# Fitting a nanobody to Clostridium YdeA

The target is YdeA, a putative protease from Clostridium, possibly just one domain of it: MKKEILVFIFDGYADWESAYICSELNGAETDYIVKTISIDKEPKVSMGGFRIIPDYSVIDHPKNFEMLLLIGGYAWSEQKNNAIKPVVEHAVQNHIHSSSNL

The starting binder is a 119-residue nanobody: QVQLVESGGGLVQAGGSLRLSCTASGRTLDNYNIAWFRQAPGKEREFLATVYAEGDETYYMDSVKGRFTISRDKGKNTVYLQMDSLKPEDTAVYYCTAIYSKTRDRQYWGQGTQVTVSS

Predicted starting complex, target first:
């Protein structure tokens, strides 16, 4: 079974900040699969205009994931992105790597 | 299918308290993660608190921690949000939402209940 990499997305997220690493990790020949997570399960629109339905919401995040990727974008703000805190705190408590400043 | 109905909103003075209820029909909430969100006019929807299906563990955002308490009454198929020490900035439409913890396929939303906190 592949290990999940969670990418936090939101309206206005910067597609390019995660694009390279996601395409490298989410391949048939890797041990990884990329999944998206957001504040809720409603569609999110990237800076590039792609409409993405999140795989997970913050109120129902998986407990077993390999890494959490935090990305920037037009609409990045402390209040808006505070919604990912439950997932970040879970990752810290369980020694799961999280990456910021992408 | 799950239908969620919020109630208990209203007008209250700053420093006051309200208890919101979220009652489900169609299915029991026993295996659902339940959360409260709010949306003030001109603002995006804000996550407030969650009660998880597993062990009824709770999580609170800093903006409401210590003032709001989420709880579940399985006998009434209802989740509550007890709101104390209310401030004018708590004025918003409050929504409950549910996701079945085992499949995570669909997120259900109520229609919302208005809370207005006067100064």
């Amino acid at each position: 079974m592949k290990k999940e990499i969670l990418v936090f997305i939101f309206d206005g997220y910067a597609d390019w900040e995660s694009a390279y690493i996601c395409s490298e990790l989410n391949g048939a020949e890797t041990d990884y699969i990329v999944k998206t997570i957001s504040i809720d399960k409603e569609p999110k629109v990237s800076m590039g205009g792609f409409r993405i339905i999140p795989d997970y919401s913050v109120i129902d995040h998986p407990k077993n994931f390999e890494m959490l990727l935090l990305i920037g974008g037009y609409a990045w703000s402390e209040q808006k992105n505070n919604a990912i805190k439950p997932v970040v705190e879970h990752a810290v408590q369980n020694h799961i790597h999280s990456s910021s400043n992408l | 299918q799950v239908q969620l109905v919020e109630s208990g909103g209203g007008l209250v003075q700053a420093g006051g308290s309200l208890r919101l209820s979220c009652t489900a029909s169609g299915r029991t909430l026993d295996n659902y993660n339940i959360a409260w969100f709010r949306q003030a006019p001109g603002k995006e929807r804000e996550f407030l608190a969650t009660v998880y299906a597993e062990g009824d563990e709770t999580y609170y955002m800093d903006s409401v921690k210590g003032r709001f308490t989420i709880s579940r009454d399985k006998g009434k198929n209802t989740v509550y949000l007890q709101m104390d020490s209310l401030k004018p900035e708590d004025t918003a439409v409050y929504y409950c939402t549910a996701i079945y913890s085992k499949t995570r396929d669909r997120q259900y939303w109520g229609q919302g209940t208005q809370v207005t906190v006067s100064s």

Residues are numbered sequentially along each chain, without an antibody numbering scheme. Every structure and binding change here is computed, and nothing is measured in the lab.

The site combines target loops, carrying Asp40, Lys41, Ile59 and Asp60, with a helical stretch that includes Lys85, Pro86 and Glu89. The nanobody meets it with both its CDR loops and its framework. Each step modifies the current lead, the best design so far, and is compared with it.

## The loop around target Asp60 and the neighbouring helix

If N33W and R104D were made, would you expect a stronger or weaker binder? Much weaker, by prediction. Binder Asn33 in CDR1 hydrogen-bonds to target Asp60 and the backbone of Ile59, while Arg104 in CDR3 forms a salt bridge with that same aspartate. The variant has no reliable placement on the target. Tryptophan may crowd the loop, and the new aspartate would put acid against acid, but the two effects cannot be separated.

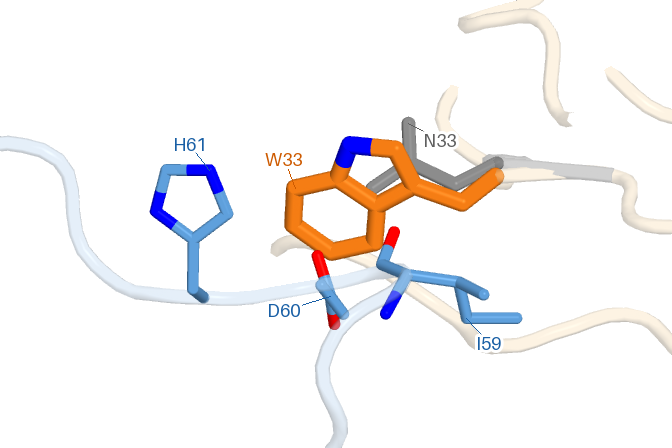
N33W near target Ile59, Asp60 and His61, overlaid on the earlier pose, with the old side chain gray, the new one orange and target residues blue. These views use one predicted model apiece and draw its polar contacts as dashes; the text goes by what most predictions agree on, which may be fewer bonds.

What do Y59L and T97N do to predicted affinity? They reduce it sharply. Binder Tyr59 in CDR2 lies against target Lys85, Pro86 and Glu89 and hydrogen-bonds to the glutamate, while Thr97 in CDR3 grazes target Ile59. No dependable pose emerges. Leucine cannot make the hydrogen bond, and asparagine may be too polar a neighbour for isoleucine.

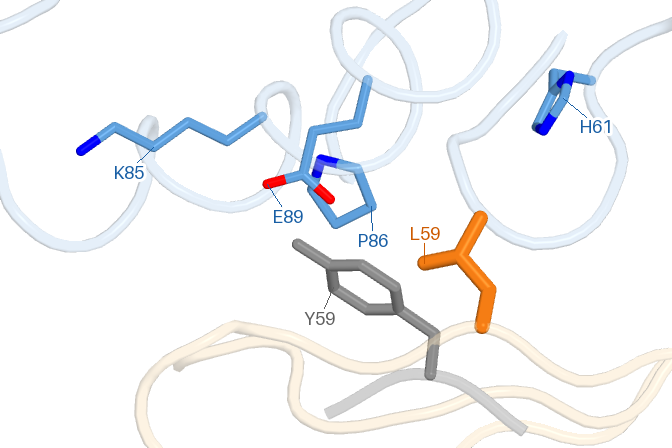
Y59L with target His61, Lys85, Pro86 and Glu89.

Good or bad for predicted binding: D30N? Neither. This CDR1 position has no lasting target contact as aspartate or asparagine, which may be why its charge matters little. Binder Phe37 loses its packing on target Ile39 without evident cost, and the starting design remains the current lead.

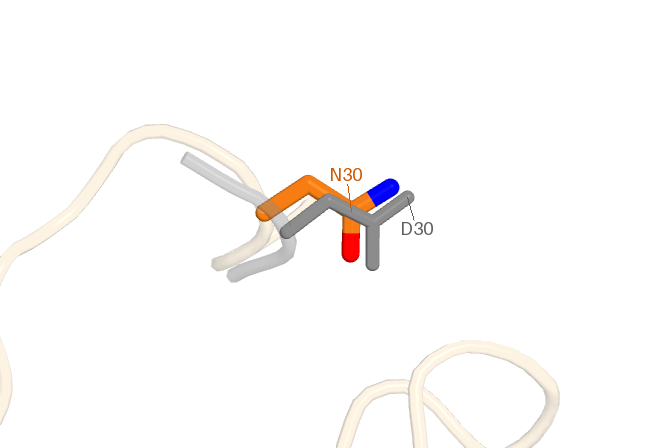
D30N, with no target residue close enough to draw.

Do I99Y and S101H make this a weaker binder in the model? Yes, far weaker. In CDR3, Ile99 rests on target Ile59 and Asp60, and Ser101 just reaches Asp60. The variant's position is uncertain, but both replacements introduce rings where space may be tight.

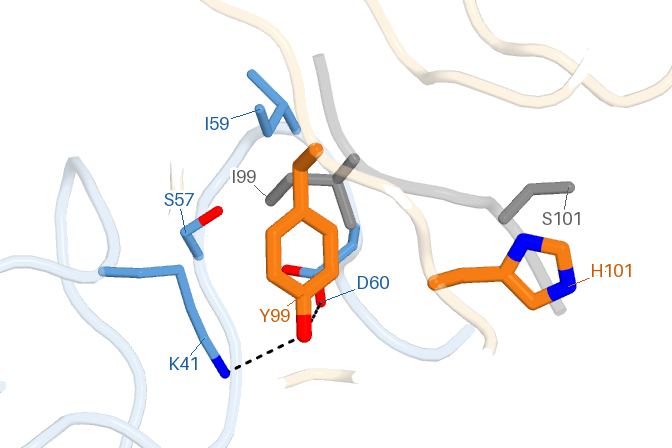
I99Y and S101H with target Lys41, Ser57, Ile59 and Asp60.

With Y52A and Y59H, is the predicted binder stronger or weaker? Weaker. Binder Tyr52 in CDR2 brushes target residues including Ile59, His61 and Lys63, and alanine gives up most of that reach. Histidine at binder position 59 keeps a ring but may be too short to reach target Glu89. Without a trustworthy pose, both explanations are inferences.

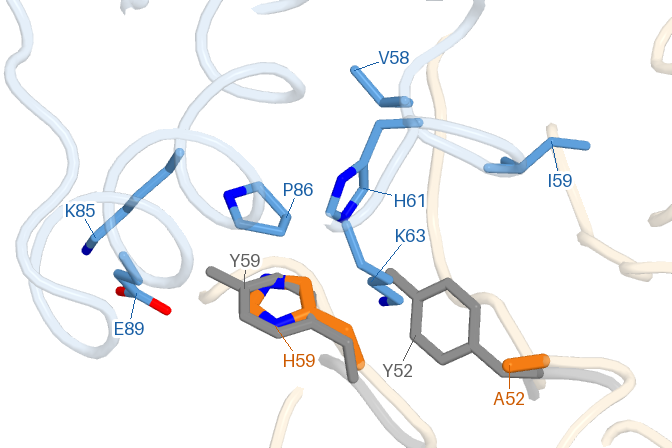
Y52A and Y59H with target Ile59, His61, Lys63, Pro86 and Glu89.

How does modelled affinity respond to Y59Q and I99M? It falls a long way, and the binder finds no convincing placement. Glutamine can hydrogen-bond but lacks the flat face that binder Tyr59 lays on the target helix. Methionine stays hydrophobic, yet is more flexible than Ile99 and may fit less snugly against target Ile59.

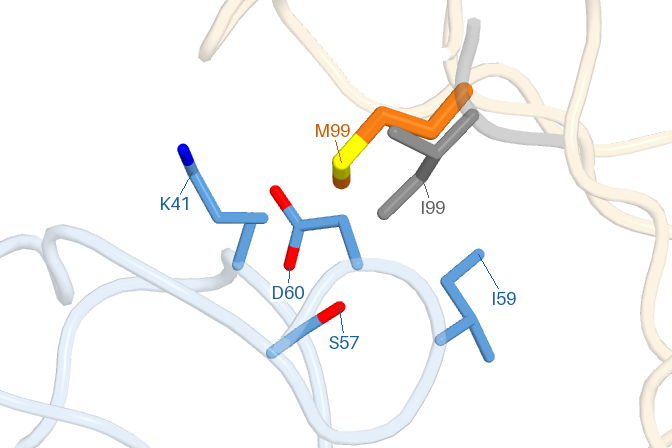
I99M with target Lys41, Ser57, Ile59 and Asp60.

## The target's Asp40 and Ile59 surfaces

Are N33Y and Q107E good or bad for predicted binding? Very bad. Binder Gln107 in CDR3 packs against target Asp40 and Lys41 and hydrogen-bonds to the lysine's backbone. Glutamate loses the amide donor and would bring negative charge beside Asp40, while tyrosine adds bulk where Asn33 bonds to the target loop. Either might explain the lack of a settled pose.

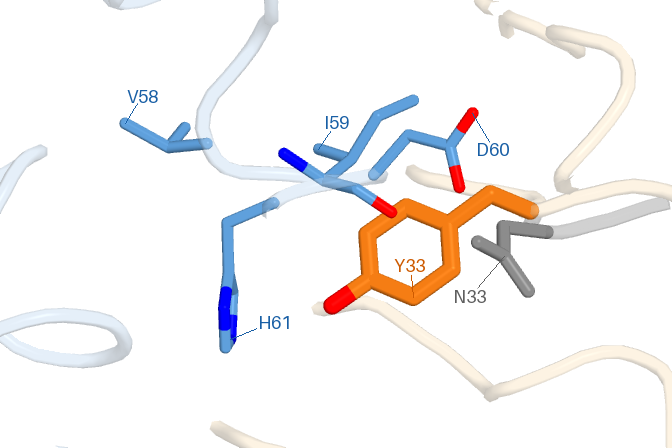
N33Y overlaid on the earlier pose, with target Val58, Ile59, Asp60 and His61.

Do T50G and Y59L weaken predicted binding? Yes. Binder Thr50 in CDR2 lightly touches target Ile59, and glycine removes its side chain altogether. Leucine again sacrifices the hydrogen bond to target Glu89. The pose is unreliable, so lost surface coverage is only a plausible cause.

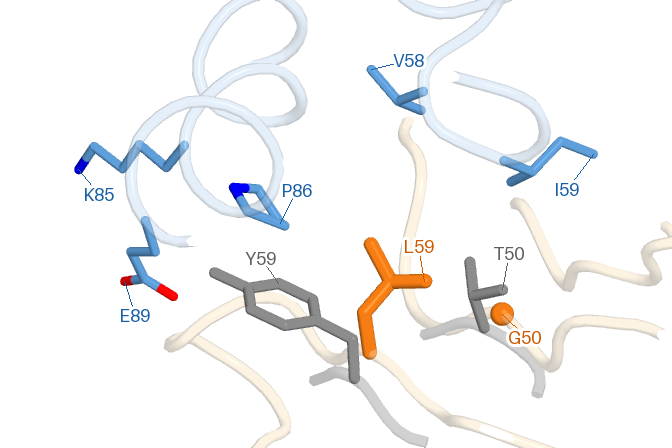
T50G and Y59L with target Val58, Ile59, Lys85, Pro86 and Glu89.

Would T97L and Q107D give a stronger or weaker binder? The prediction is far weaker, with no clear placement. Leucine might seem a natural partner for target Ile59, but it needs more room than binder Thr97. Aspartate at binder position 107 shortens the side chain and would again put an acid near target Asp40.

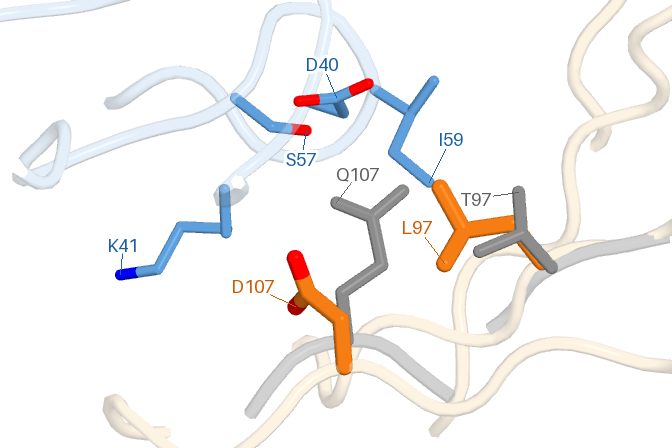
T97L and Q107D overlaid on the earlier pose, with target Asp40, Lys41, Ser57 and Ile59.

## CDR residues at the margins of the site

What do Y100D and K102R do to computed affinity? They raise it. Binder position 100 only skims target Asp60, before and after, and position 102 makes no persistent contact as lysine or arginine. The contacts do not explain the gain, though an effect on the shape of CDR3 is conceivable. Both replacements go into the current lead.

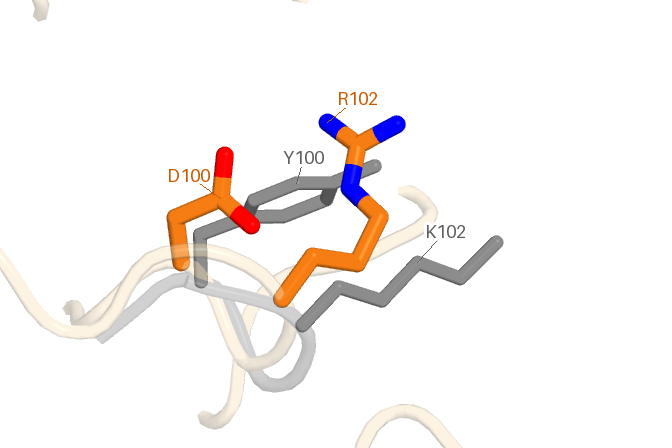
Y100D and K102R, with no target residue close enough to draw.

Is I34V good or bad for modelled binding? Good, and it joins the current lead. Neither side chain at this CDR1 position holds a target contact, so removing one carbon presumably acts indirectly. Binder Glu44 and Glu46 gain packing on target Lys80 and Asn82, respectively. However, binder Phe47, Met61 and Arg104 lose some packing, and Asp62 approaches the like-charged target Glu89, so the contacts offer no simple explanation.

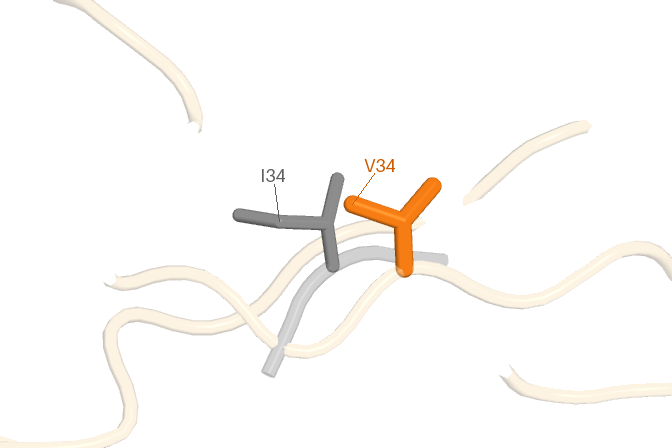
I34V, with no target residue close enough to draw.

## Around target Ile59, His61 and Lys63

Do Y52K and T97I make the predicted binder weaker? Yes, by a wide margin, and its pose is unresolved. Binder Tyr52 skirts target Ile59, His61 and Lys63, so lysine would trade a ring for a positive charge near another lysine. Binder Thr97 now packs on target Ile59, and the larger isoleucine may not fit that space.

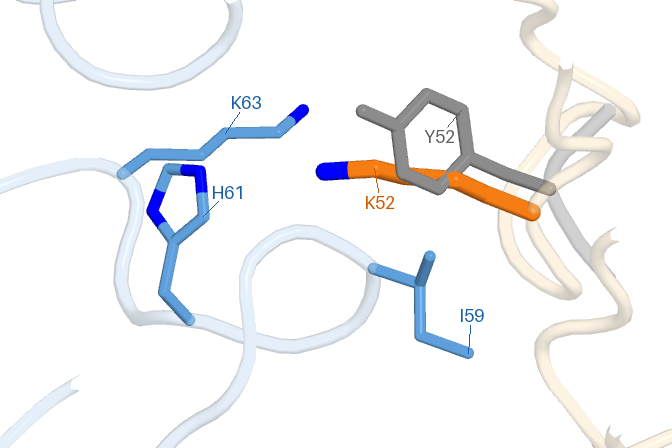
Y52K with target Ile59, His61 and Lys63.

If Y52I and Q107Y were made, would you expect stronger or weaker binding? Much weaker is the prediction. In the current lead, binder Gln107 hydrogen-bonds to target Ser57 and the Ile39 backbone while packing on Asp40 and Ile59. A rigid tyrosine probably cannot copy that arrangement, and isoleucine lacks the reach of binder Tyr52. There is no credible pose to check either idea against.

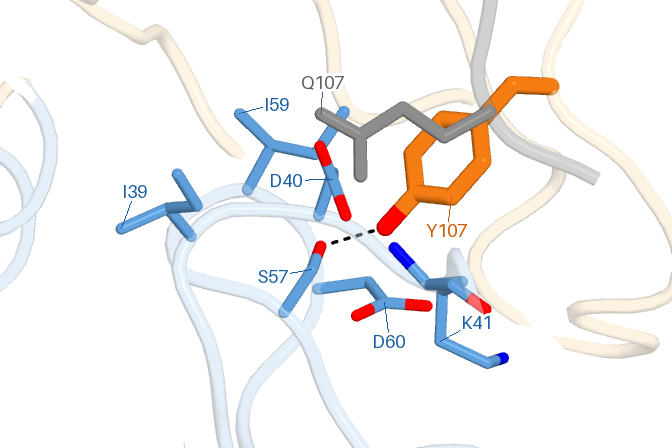
Q107Y with target Ile39, Asp40, Lys41, Ser57, Ile59 and Asp60.

What happens to predicted affinity with N33S and G55D? It rises, and both enter the current lead. Binder Ser33 gives up asparagine's hydrogen bond to the target Ile59 backbone, but keeps the one to Asp60 and now packs against that residue. In CDR2, Asp55 just reaches target Lys63, where glycine had no regular contact. Binder Phe47 gains packing on target Ile59 and Ala83, while Arg104 loses its packing on Asp60. The smaller serine may let the surfaces settle together, though this step cannot assign the credit.

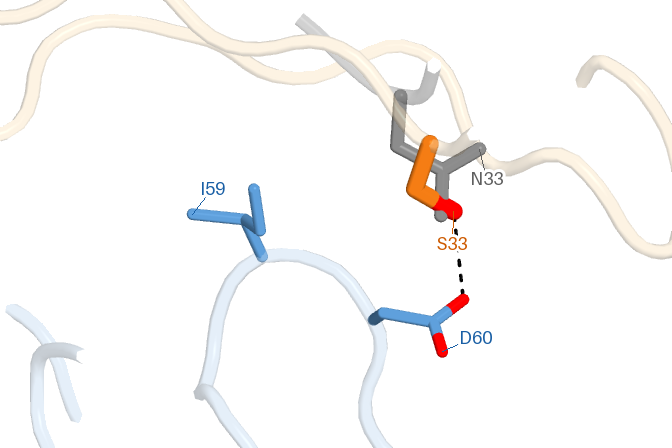
N33S with target Ile59 and Asp60.

Good or bad for computed binding: S33Y with Y59L? Bad. Binder Tyr33 packs on target Ile59 and Asp60 but loses serine's hydrogen bond. Binder Leu59 keeps contact with target Pro86 and lets go of Glu89. The salt bridge from binder Asp62 to target Lys85 also disappears, while one forms from binder Asp55 to target Lys63. The new contacts apparently do not make up for the lost ones.

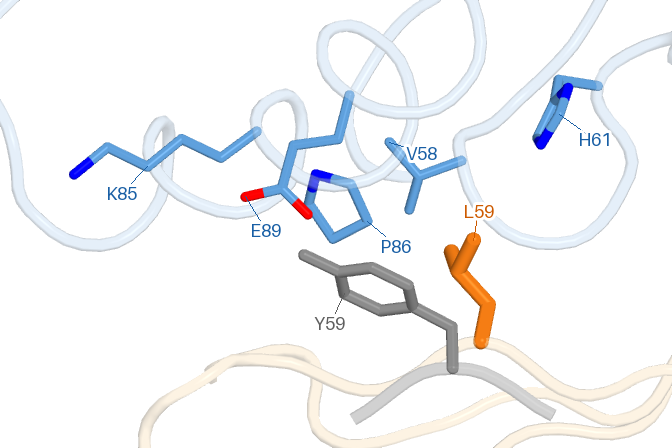
Y59L with target Val58, His61, Lys85, Pro86 and Glu89.

Do L29I and D55N weaken the binder? No, predicted binding is about the same, and neither is kept. Binder position 29 in CDR1 has no steady contact either way. Asn55 loses the faint touch on target Lys63, which suggests that this charge pairing contributes little.

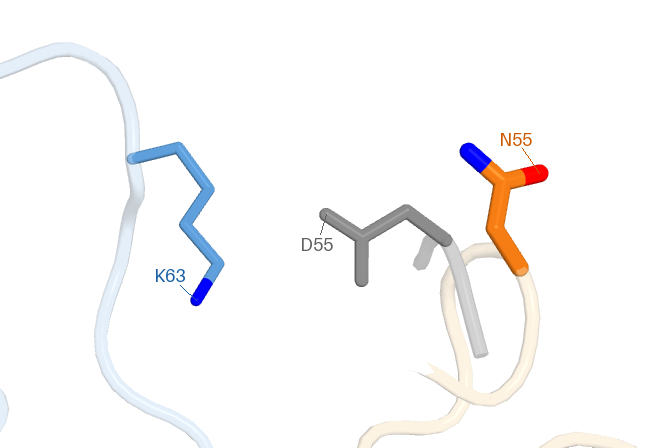
D55N with target Lys63.

With L29I and D55G, is the modelled binder stronger or weaker? Neither, and the current lead stands. Restoring glycine removes the light contact with target Lys63, and binder Glu57 forms a salt bridge there instead. Binder Tyr52 and Trp109 also gain packing on target Asp60 and Asp40, respectively. Asp55 looks dispensable, which points to Ser33 as the useful half of the earlier pair, although the accompanying L29I leaves some doubt.

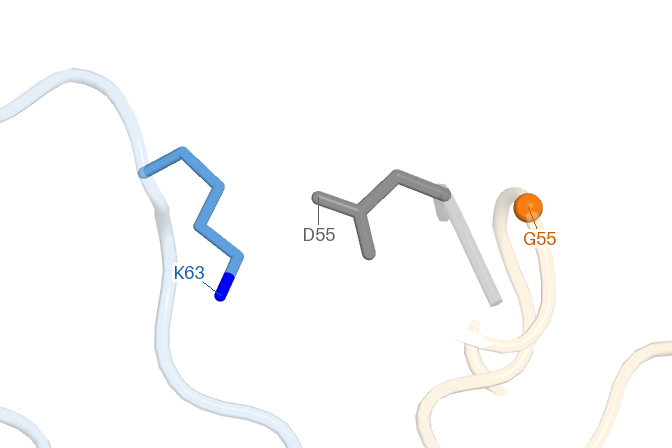
D55G with target Lys63.

What does Y52H do to predicted affinity? It reduces it. Binder Tyr52 by now packs on target Ile59, His61 and Lys63 and hydrogen-bonds to His61. Histidine still touches His61 and Lys63, moving its hydrogen bond to the lysine, but no longer covers Ile59. Binder Tyr59 also loses its hold on target Glu89, and Ile99 its contact with target Lys41. A salt bridge from binder Asp55 to target Lys63 appears, yet the smaller ring seems to support the wider interface less well.

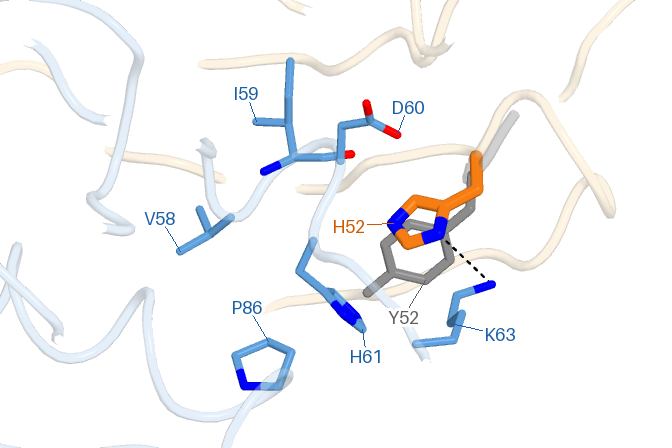
Y52H with target Val58, Ile59, Asp60, His61, Lys63 and Pro86.

## The whole interface

The best design carries N33S, I34V, G55D, Y100D and K102R: QVQLVESGGGLVQAGGSLRLSCTASGRTLDNYSVAWFRQAPGKEREFLATVYAEDDETYYMDSVKGRFTISRDKGKNTVYLQMDSLKPEDTAVYYCTAIDSRTRDRQYWGQGTQVTVSS

It is predicted to bind far better than the starting nanobody, with moderate confidence in the modelled interface.

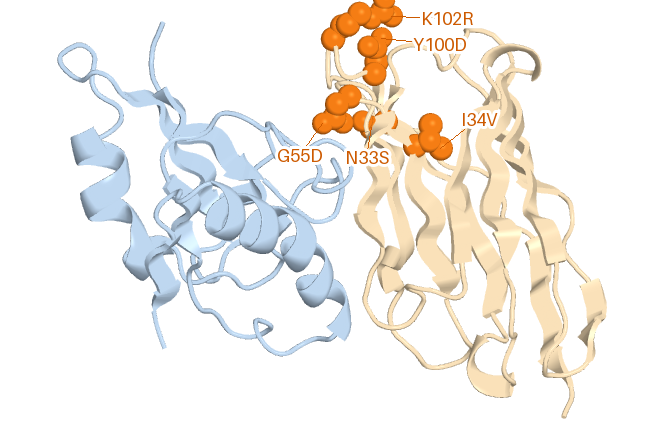
The final complex, with the target pale blue, the binder pale orange and side chains that differ from the start as orange spheres.

The predictions favor a close-fitting, largely hydrophobic surround for target Ile59, supplied by binder Ala35, Phe37, Phe47, Thr50, Tyr52 and Ile99. Beside it, target Asp60 takes small hydrogen-bond donors at binder positions 33 and 101, and a positive charge from Arg104.

Toward the edges, the model prefers tyrosine at binder position 52 for target His61 and Lys63, and at 59 for target Pro86 and Glu89. Neutral Gln107 suits target Asp40, Lys41 and Ser57, and binder Asp62 pairs with target Lys85. Only for Tyr52 is the preference isolated by a single replacement; the rest come from paired changes or modelled contacts.

The predictions argue against large rings at binder positions 33, 99 and 101, acids at 104 and 107, larger residues at 97, and giving up either interface tyrosine. Charge at 30 and 55 seems to matter little. They favor keeping the central contacts and making small adjustments beside them, as with Val34 and the pairing of Asp100 with Arg102.